Side-chain replacements in a nanobody modelled against a Spy0128 family protein

The starting design was a 121-residue nanobody (VHH), modelled against the strands and adjoining loops of a Spy0128 family protein from Bacilli, possibly a single domain of it. All structures and binding effects described here were predicted from computer-generated interfaces, and none was measured.

Target sequence: MTNTYKAAETKATITATKALNGSTLKDDQFEFELKEGAKVVGTAKNKADGTVTFEDITYTEVGEHEYTVTEKAGNEAGVTYDSKSYTVKVKVTDNGQGQLEATVTDNNPTITNTYKAAETKATITAKKY

Starting binder sequence: QVQLQESGGGVVGPGGSLRLACAFSGRTDGIVLNAWFRQTPGEERDFVAAIIRPNGVTSYGDFVEGRFTITRDNAKNTVNLQMNFLKPEDTADYYCAARVLFPTSSPYTYWGQGTQVTVSS

Residues were numbered sequentially along each chain, without an antibody numbering scheme. Binder framework residues Phe37 and Phe47, with Ala50 of CDR2, surrounded target Asp49, while Ile52 and Val57 of CDR2 covered the strand bearing target Thr17 and Ala19. From CDR3, Arg99 reached target Thr51 and Thr53, Leu101 met Asn107 and Asn108, Pro103 formed a main-chain hydrogen bond with Val104, and Pro107 rested on Thr13 and Thr15. Each mutant was built on and compared with the reference, the best design up to that point. All replacements were in the binder.

N55H altered a CDR2 asparagine that grazed target Thr110. Relative to the reference, it did not appreciably alter the predicted association and was not kept. The histidine lay more fully against Thr110, but this contact brought no evident benefit.

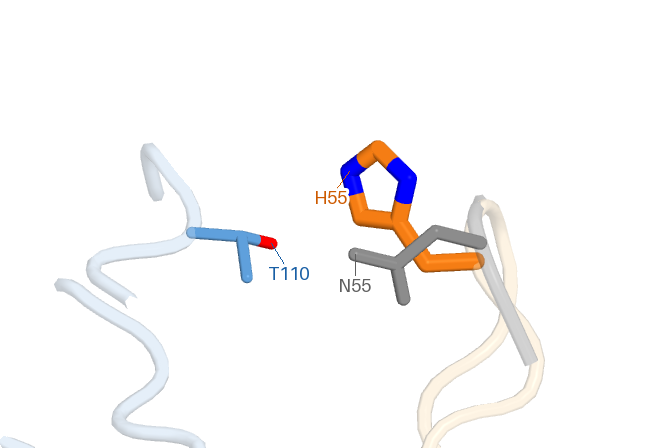
N55H beside target Thr110, with the old side chain in gray, the new one in orange and target residues in blue. Each close-up shows one of several predicted models, with close polar atoms joined by dashes; the text follows the consensus of the predictions, so the two can differ.

L101V shortened the CDR3 leucine lying against target Asn107 and Asn108. The predicted grip tightened greatly, and this mutant became the reference. Valine kept both contacts, and binder Asn55 gained a hydrogen bond to target Thr112. The shorter, β-branched side chain may have let the binder settle more favourably against the strands.

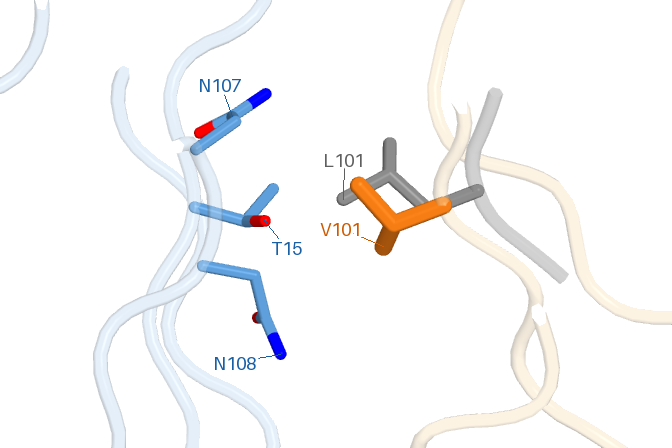
L101V with target Thr15, Asn107 and Asn108.

P54I+S59D+S106P changed CDR2 Ser59, which hydrogen-bonded to the backbone of target Ala48, and two residues that only brushed the target, Pro54 at Thr110 and Ser106 at Thr13. Interaction was predicted to be strongly disfavoured, and no reliable binding arrangement emerged. A carboxylate near target Asp49 may have been repelled, although the other replacements could also have been responsible.

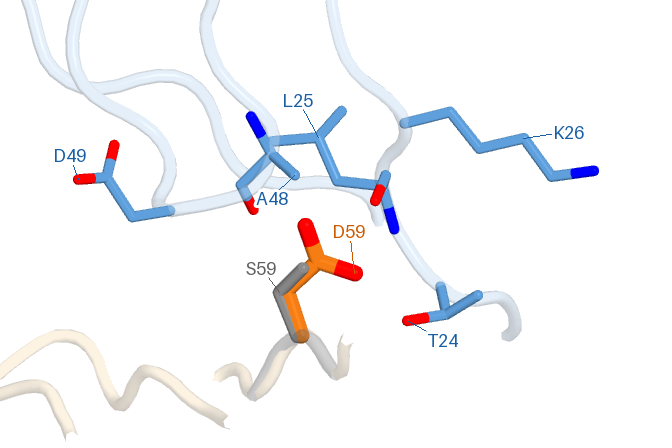
S59D, superimposed on the reference pose, with target Thr24, Leu25, Lys26, Ala48 and Asp49.

L33R replaced a CDR1 leucine in slight contact with target Thr17, Asp49, Gly50 and Thr51. In the model, it left the nanobody much worse at binding. Arginine formed a salt bridge with Asp49 and a hydrogen bond to its backbone, and binder Ile52 and Asp62 gained contacts with target Thr110 and Thr24. However, the hydrogen bonds from binder Asn55 and Ser59 disappeared, as did the contact of Ala50 with Asp49. Accommodating the long, charged side chain probably shifted CDR2, at a cost the salt bridge did not repay.

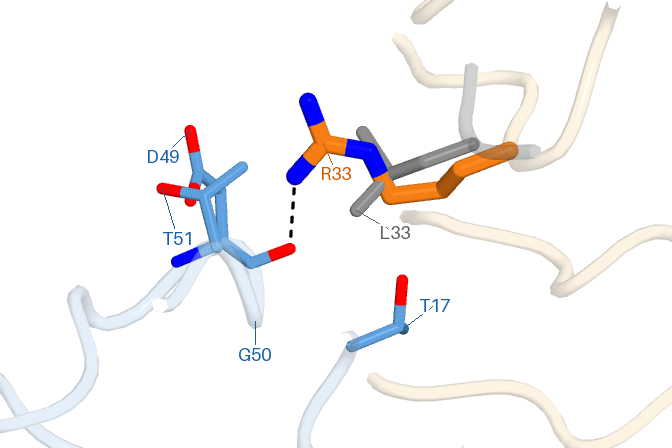
L33R with target Thr17, Asp49, Gly50 and Thr51.

T104N changed a CDR3 threonine at the edge of target Ala102 and Thr103. Predicted binding was essentially unchanged, and the reference stood. Asparagine hydrogen-bonded to Thr103, but such a peripheral bond may merely have replaced one to water.

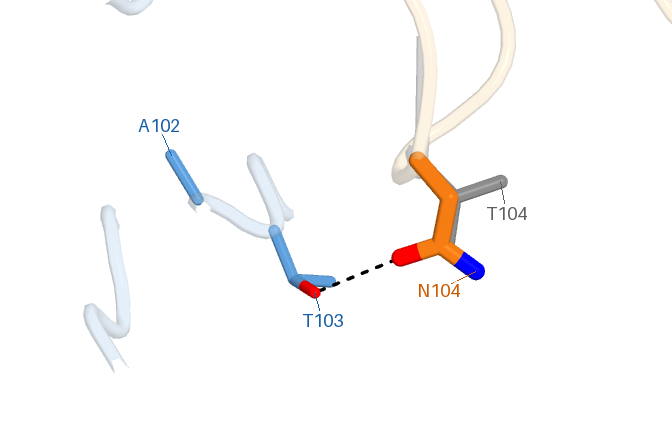
T104N with target Ala102 and Thr103.

I52M+N55S+V101G changed Ile52 over target Thr17 and Ala19, Asn55 at Thr112, and Val101 at Asn107 and Asn108. It greatly weakened the predicted association, and the binder could not be placed with confidence. Glycine removed a contacting side chain and may have loosened CDR3, but its effect was not separable from those of the CDR2 replacements.

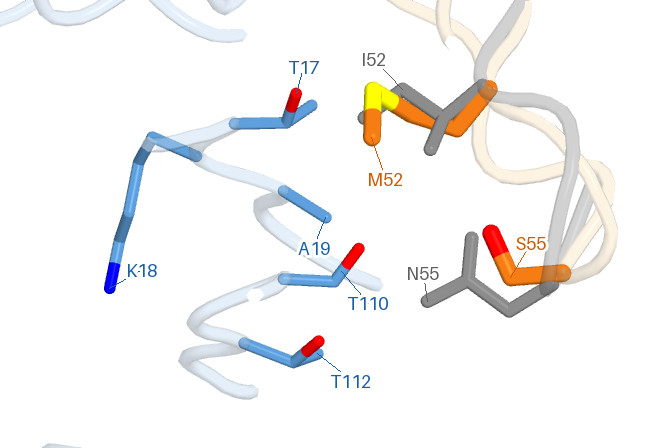
I52M and N55S, superimposed on the reference pose, with target Thr17, Lys18, Ala19, Thr110 and Thr112.

V57A+V101F+P103S altered the binder residues meeting target Ala19, the Asn107 and Asn108 pair, and the Val104 backbone, respectively. The predicted grip loosened sharply, leaving no well-defined complex. Phenylalanine may have been too bulky where valine had outperformed leucine, though the smaller residue at 57 or the loss of proline could also have mattered.

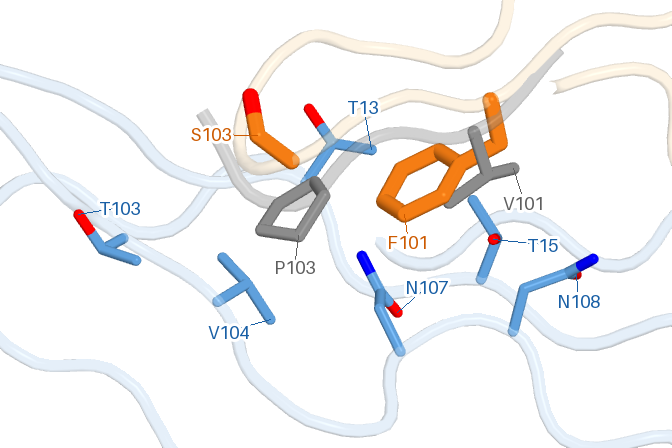
V101F and P103S with target Thr13, Thr15, Thr103, Val104, Asn107 and Asn108.

N55T+P103H+P107Q replaced Asn55 and Pro103, hydrogen-bonded to target Thr112 and Val104, and Pro107, which covered Thr13 and Thr15. The computed interaction was heavily disfavoured. Both hydrogen bonds were lost and Gln107 retained only Thr15, although binder Ser105 gained contact with target Ala12. Removing two prolines may have relaxed the CDR3 shape that matched the target strands.

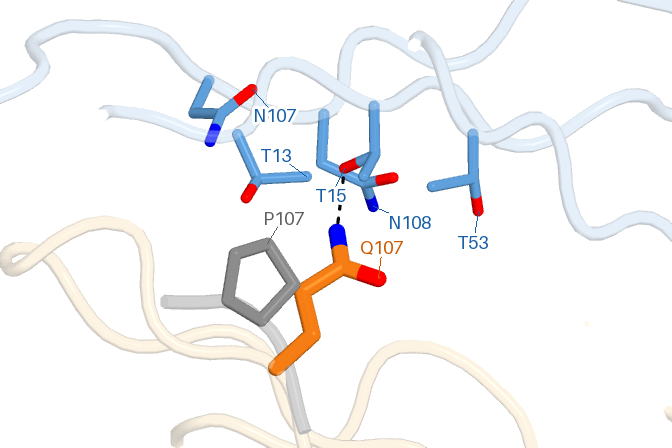
P107Q with target Thr13, Thr15, Thr53, Asn107 and Asn108.

S59E+S106L+P107L changed the serine bonded to target Ala48 and the two CDR3 residues next to target Thr13. The modelled mutant appeared far worse at binding and had no dependable placement. Acidic charge near target Asp49 and added bulk in CDR3 were both plausible causes.

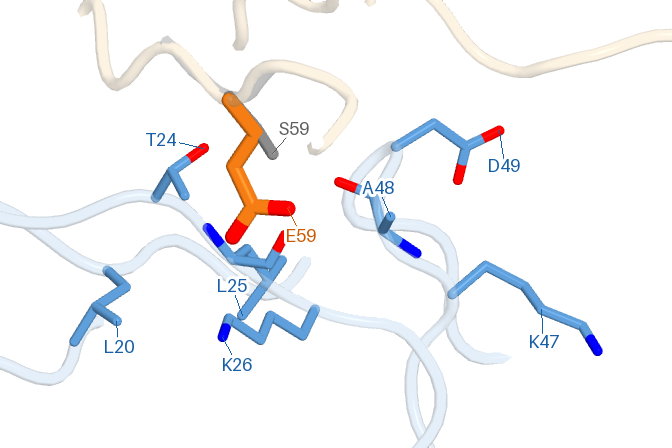
S59E, superimposed on the reference pose, with target Leu20, Thr24, Leu25, Lys26, Lys47, Ala48 and Asp49.

V57I+S59K+P103N altered the residues contacting target Ala19, Ala48 and Val104, respectively. It weakened predicted binding severely, and the binder's position was uncertain. Mutants carrying either charge at 59 had now fared poorly, suggesting that size or the serine hydroxyl mattered more than charge, though each carried other replacements.

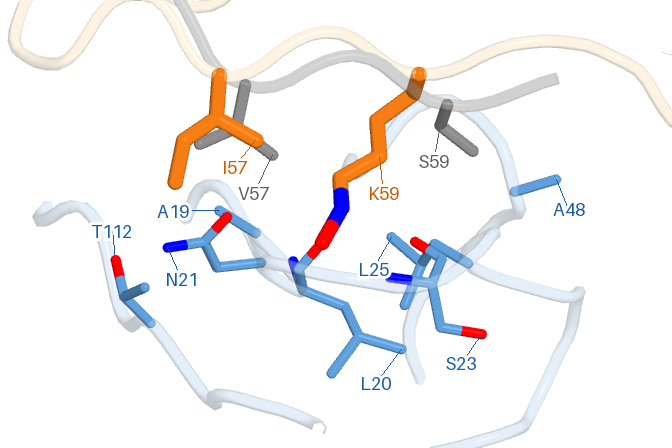
S59K and V57I with target Ala19, Leu20, Asn21, Ser23, Leu25, Ala48 and Thr112.

A50D replaced the CDR2 alanine lying directly against target Asp49. Relative to the reference, the predicted association was much weaker, and no credible complex was obtained. The likely reason was that a larger, negatively charged side chain was forced against another carboxylate.

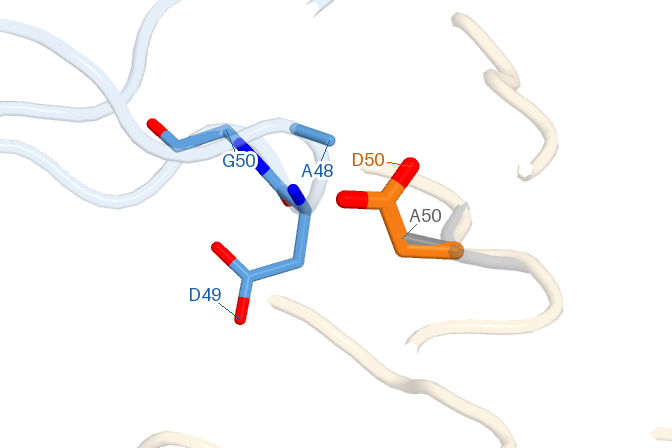
A50D, superimposed on the reference pose, with target Ala48, Asp49 and Gly50.

V32T+S59Q+P107H changed CDR1 Val32, which lay against target Asn108, together with Ser59 at Ala48 and Pro107 at Thr13 and Thr15. The modelled grip loosened considerably. Binder Thr32 and His107 preserved their predecessors' contacts, whereas Gln59 exchanged Ala48 for a hydrogen bond to the target Lys18 backbone and contact with Leu25. Binder Asn55 lost its bond to Thr112, so the longer glutamine may have displaced CDR2, but the contacts did not single out a cause.

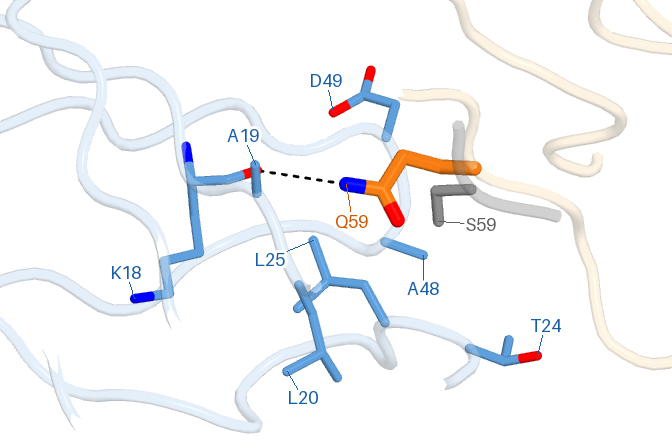
S59Q with target Lys18, Ala19, Leu20, Thr24, Leu25, Ala48 and Asp49.

P107A removed the proline ring resting on target Thr13 and Thr15. Interaction was predicted to be strongly disfavoured, with no settled binding mode. Proline probably supplied both a compact nonpolar surface and a backbone constraint, and its loss may also have contributed to the earlier results with glutamine, leucine and histidine here.

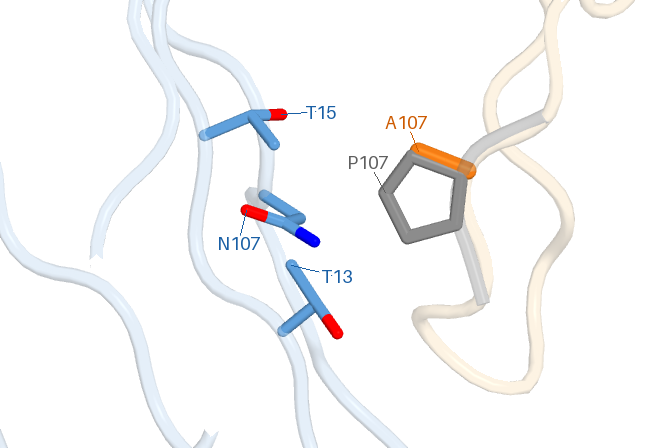
P107A, superimposed on the reference pose, with target Thr13, Thr15 and Asn107.

L33F+V57I+R99F changed Leu33 near target Thr17 and Gly50, Val57 on Ala19, and Arg99, which lay along Thr51 and hydrogen-bonded to Thr53. In the model, the mutant was much worse at binding and could not be positioned reliably. Two rigid rings may have crowded the surface around target Thr51, although V57I was not excluded as a cause.

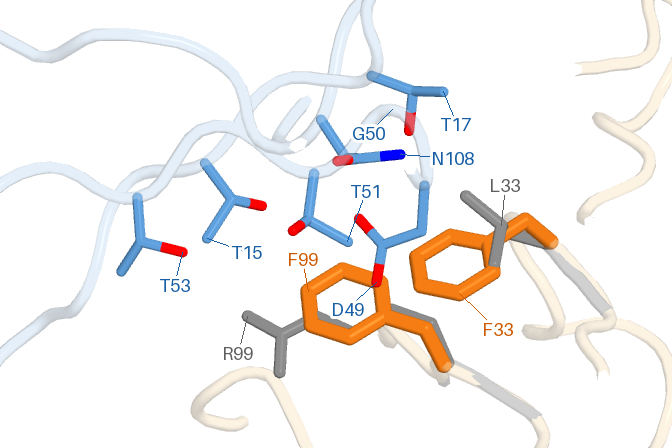
L33F and R99F, superimposed on the reference pose, with target Thr15, Thr17, Asp49, Gly50, Thr51, Thr53 and Asn108.

L33I+I52V+R99Y changed Leu33 near target Thr17 and Gly50, Ile52 on Thr17 and Ala19, and Arg99 at Thr51 and Thr53. It strengthened predicted binding and became the reference. Binder Ile33 made fuller contact with target Thr17, Gly50 and Thr51, while Val52 retained only Thr17. Tyr99 gave up Thr53 but lay against Thr51 and Asp49, hydrogen-bonding to the latter, and binder Phe37 lost contact with Asp49. The branched side chains may have fitted the threonine-rich surface better, with tyrosine offering a hydroxyl that phenylalanine lacked, but no replacement was tested alone.

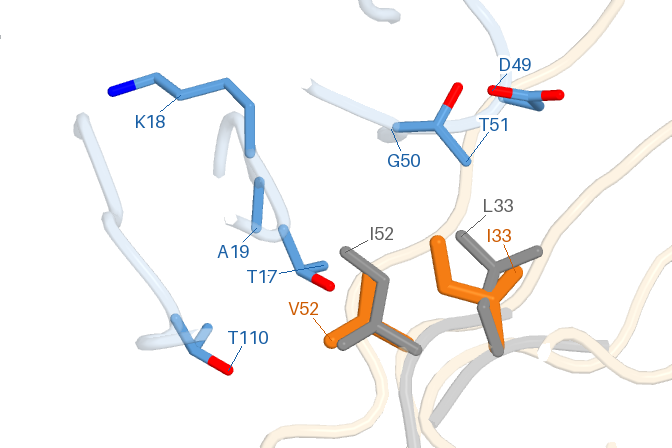
L33I and I52V with target Thr17, Lys18, Ala19, Asp49, Gly50, Thr51 and Thr110.

P54S+F102Y+Y108K altered Pro54, which skimmed target Thr110, and two CDR3 residues without persistent target contacts. It strengthened the predicted association relative to the reference and was retained. Ser54 hydrogen-bonded to Thr110, while binder Tyr102 and Lys108 still made no lasting contact. The new bond was the most visible explanation, although indirect effects through CDR3 remained possible.

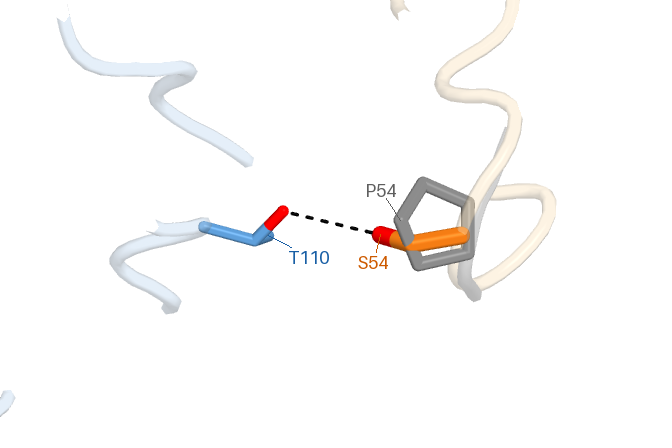
P54S with target Thr110.

This mutant was the best design overall, carrying L33I+I52V+P54S+R99Y+L101V+F102Y+Y108K. It was predicted to bind far better than the starting design, through a confidently modelled interface.

Final binder sequence: QVQLQESGGGVVGPGGSLRLACAFSGRTDGIVINAWFRQTPGEERDFVAAIVRSNGVTSYGDFVEGRFTITRDNAKNTVNLQMNFLKPEDTADYYCAAYVVYPTSSPKTYWGQGTQVTVSS

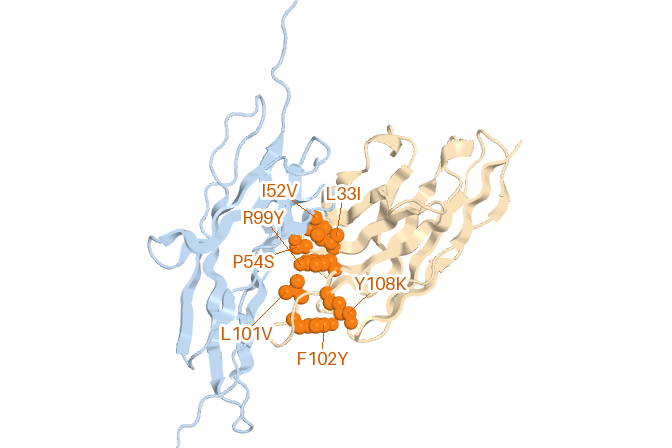
The final complex, with the target in pale blue, the binder in pale orange and side chains differing from the start as orange spheres.

Overall, the predictions favoured compact side chains against this threonine-rich surface. The clearest evidence, from single replacements, supported binder Val101 against target Asn107 and Asn108, Pro107 over Thr13 and Thr15, and a small, uncharged Ala50 beside Asp49. With support only from combined replacements, they favoured branched Ile33 and Val52 on target Thr17, Tyr99 along Thr51, and Ser54 hydrogen-bonded to Thr110.

The favoured interface also retained binder Val32 on target Asn108, Val57 on Ala19 and Asn21, and the hydrogen bonds from Asn55 to Thr112, Ser59 to the Ala48 backbone, and Pro103 to the Val104 backbone. The framework contributed Phe47 against target Ala48 and Asp49, a backbone hydrogen bond from Tyr60 to Thr24, and a salt bridge from Asp62 to Lys26. The predictions argued against aspartate at binder position 50, arginine at 33 and removal of Pro107, and less directly against enlarging Ser59 or replacing Pro103. Added polar contacts were not sufficient in themselves, and were best sought where they left the surrounding fit intact.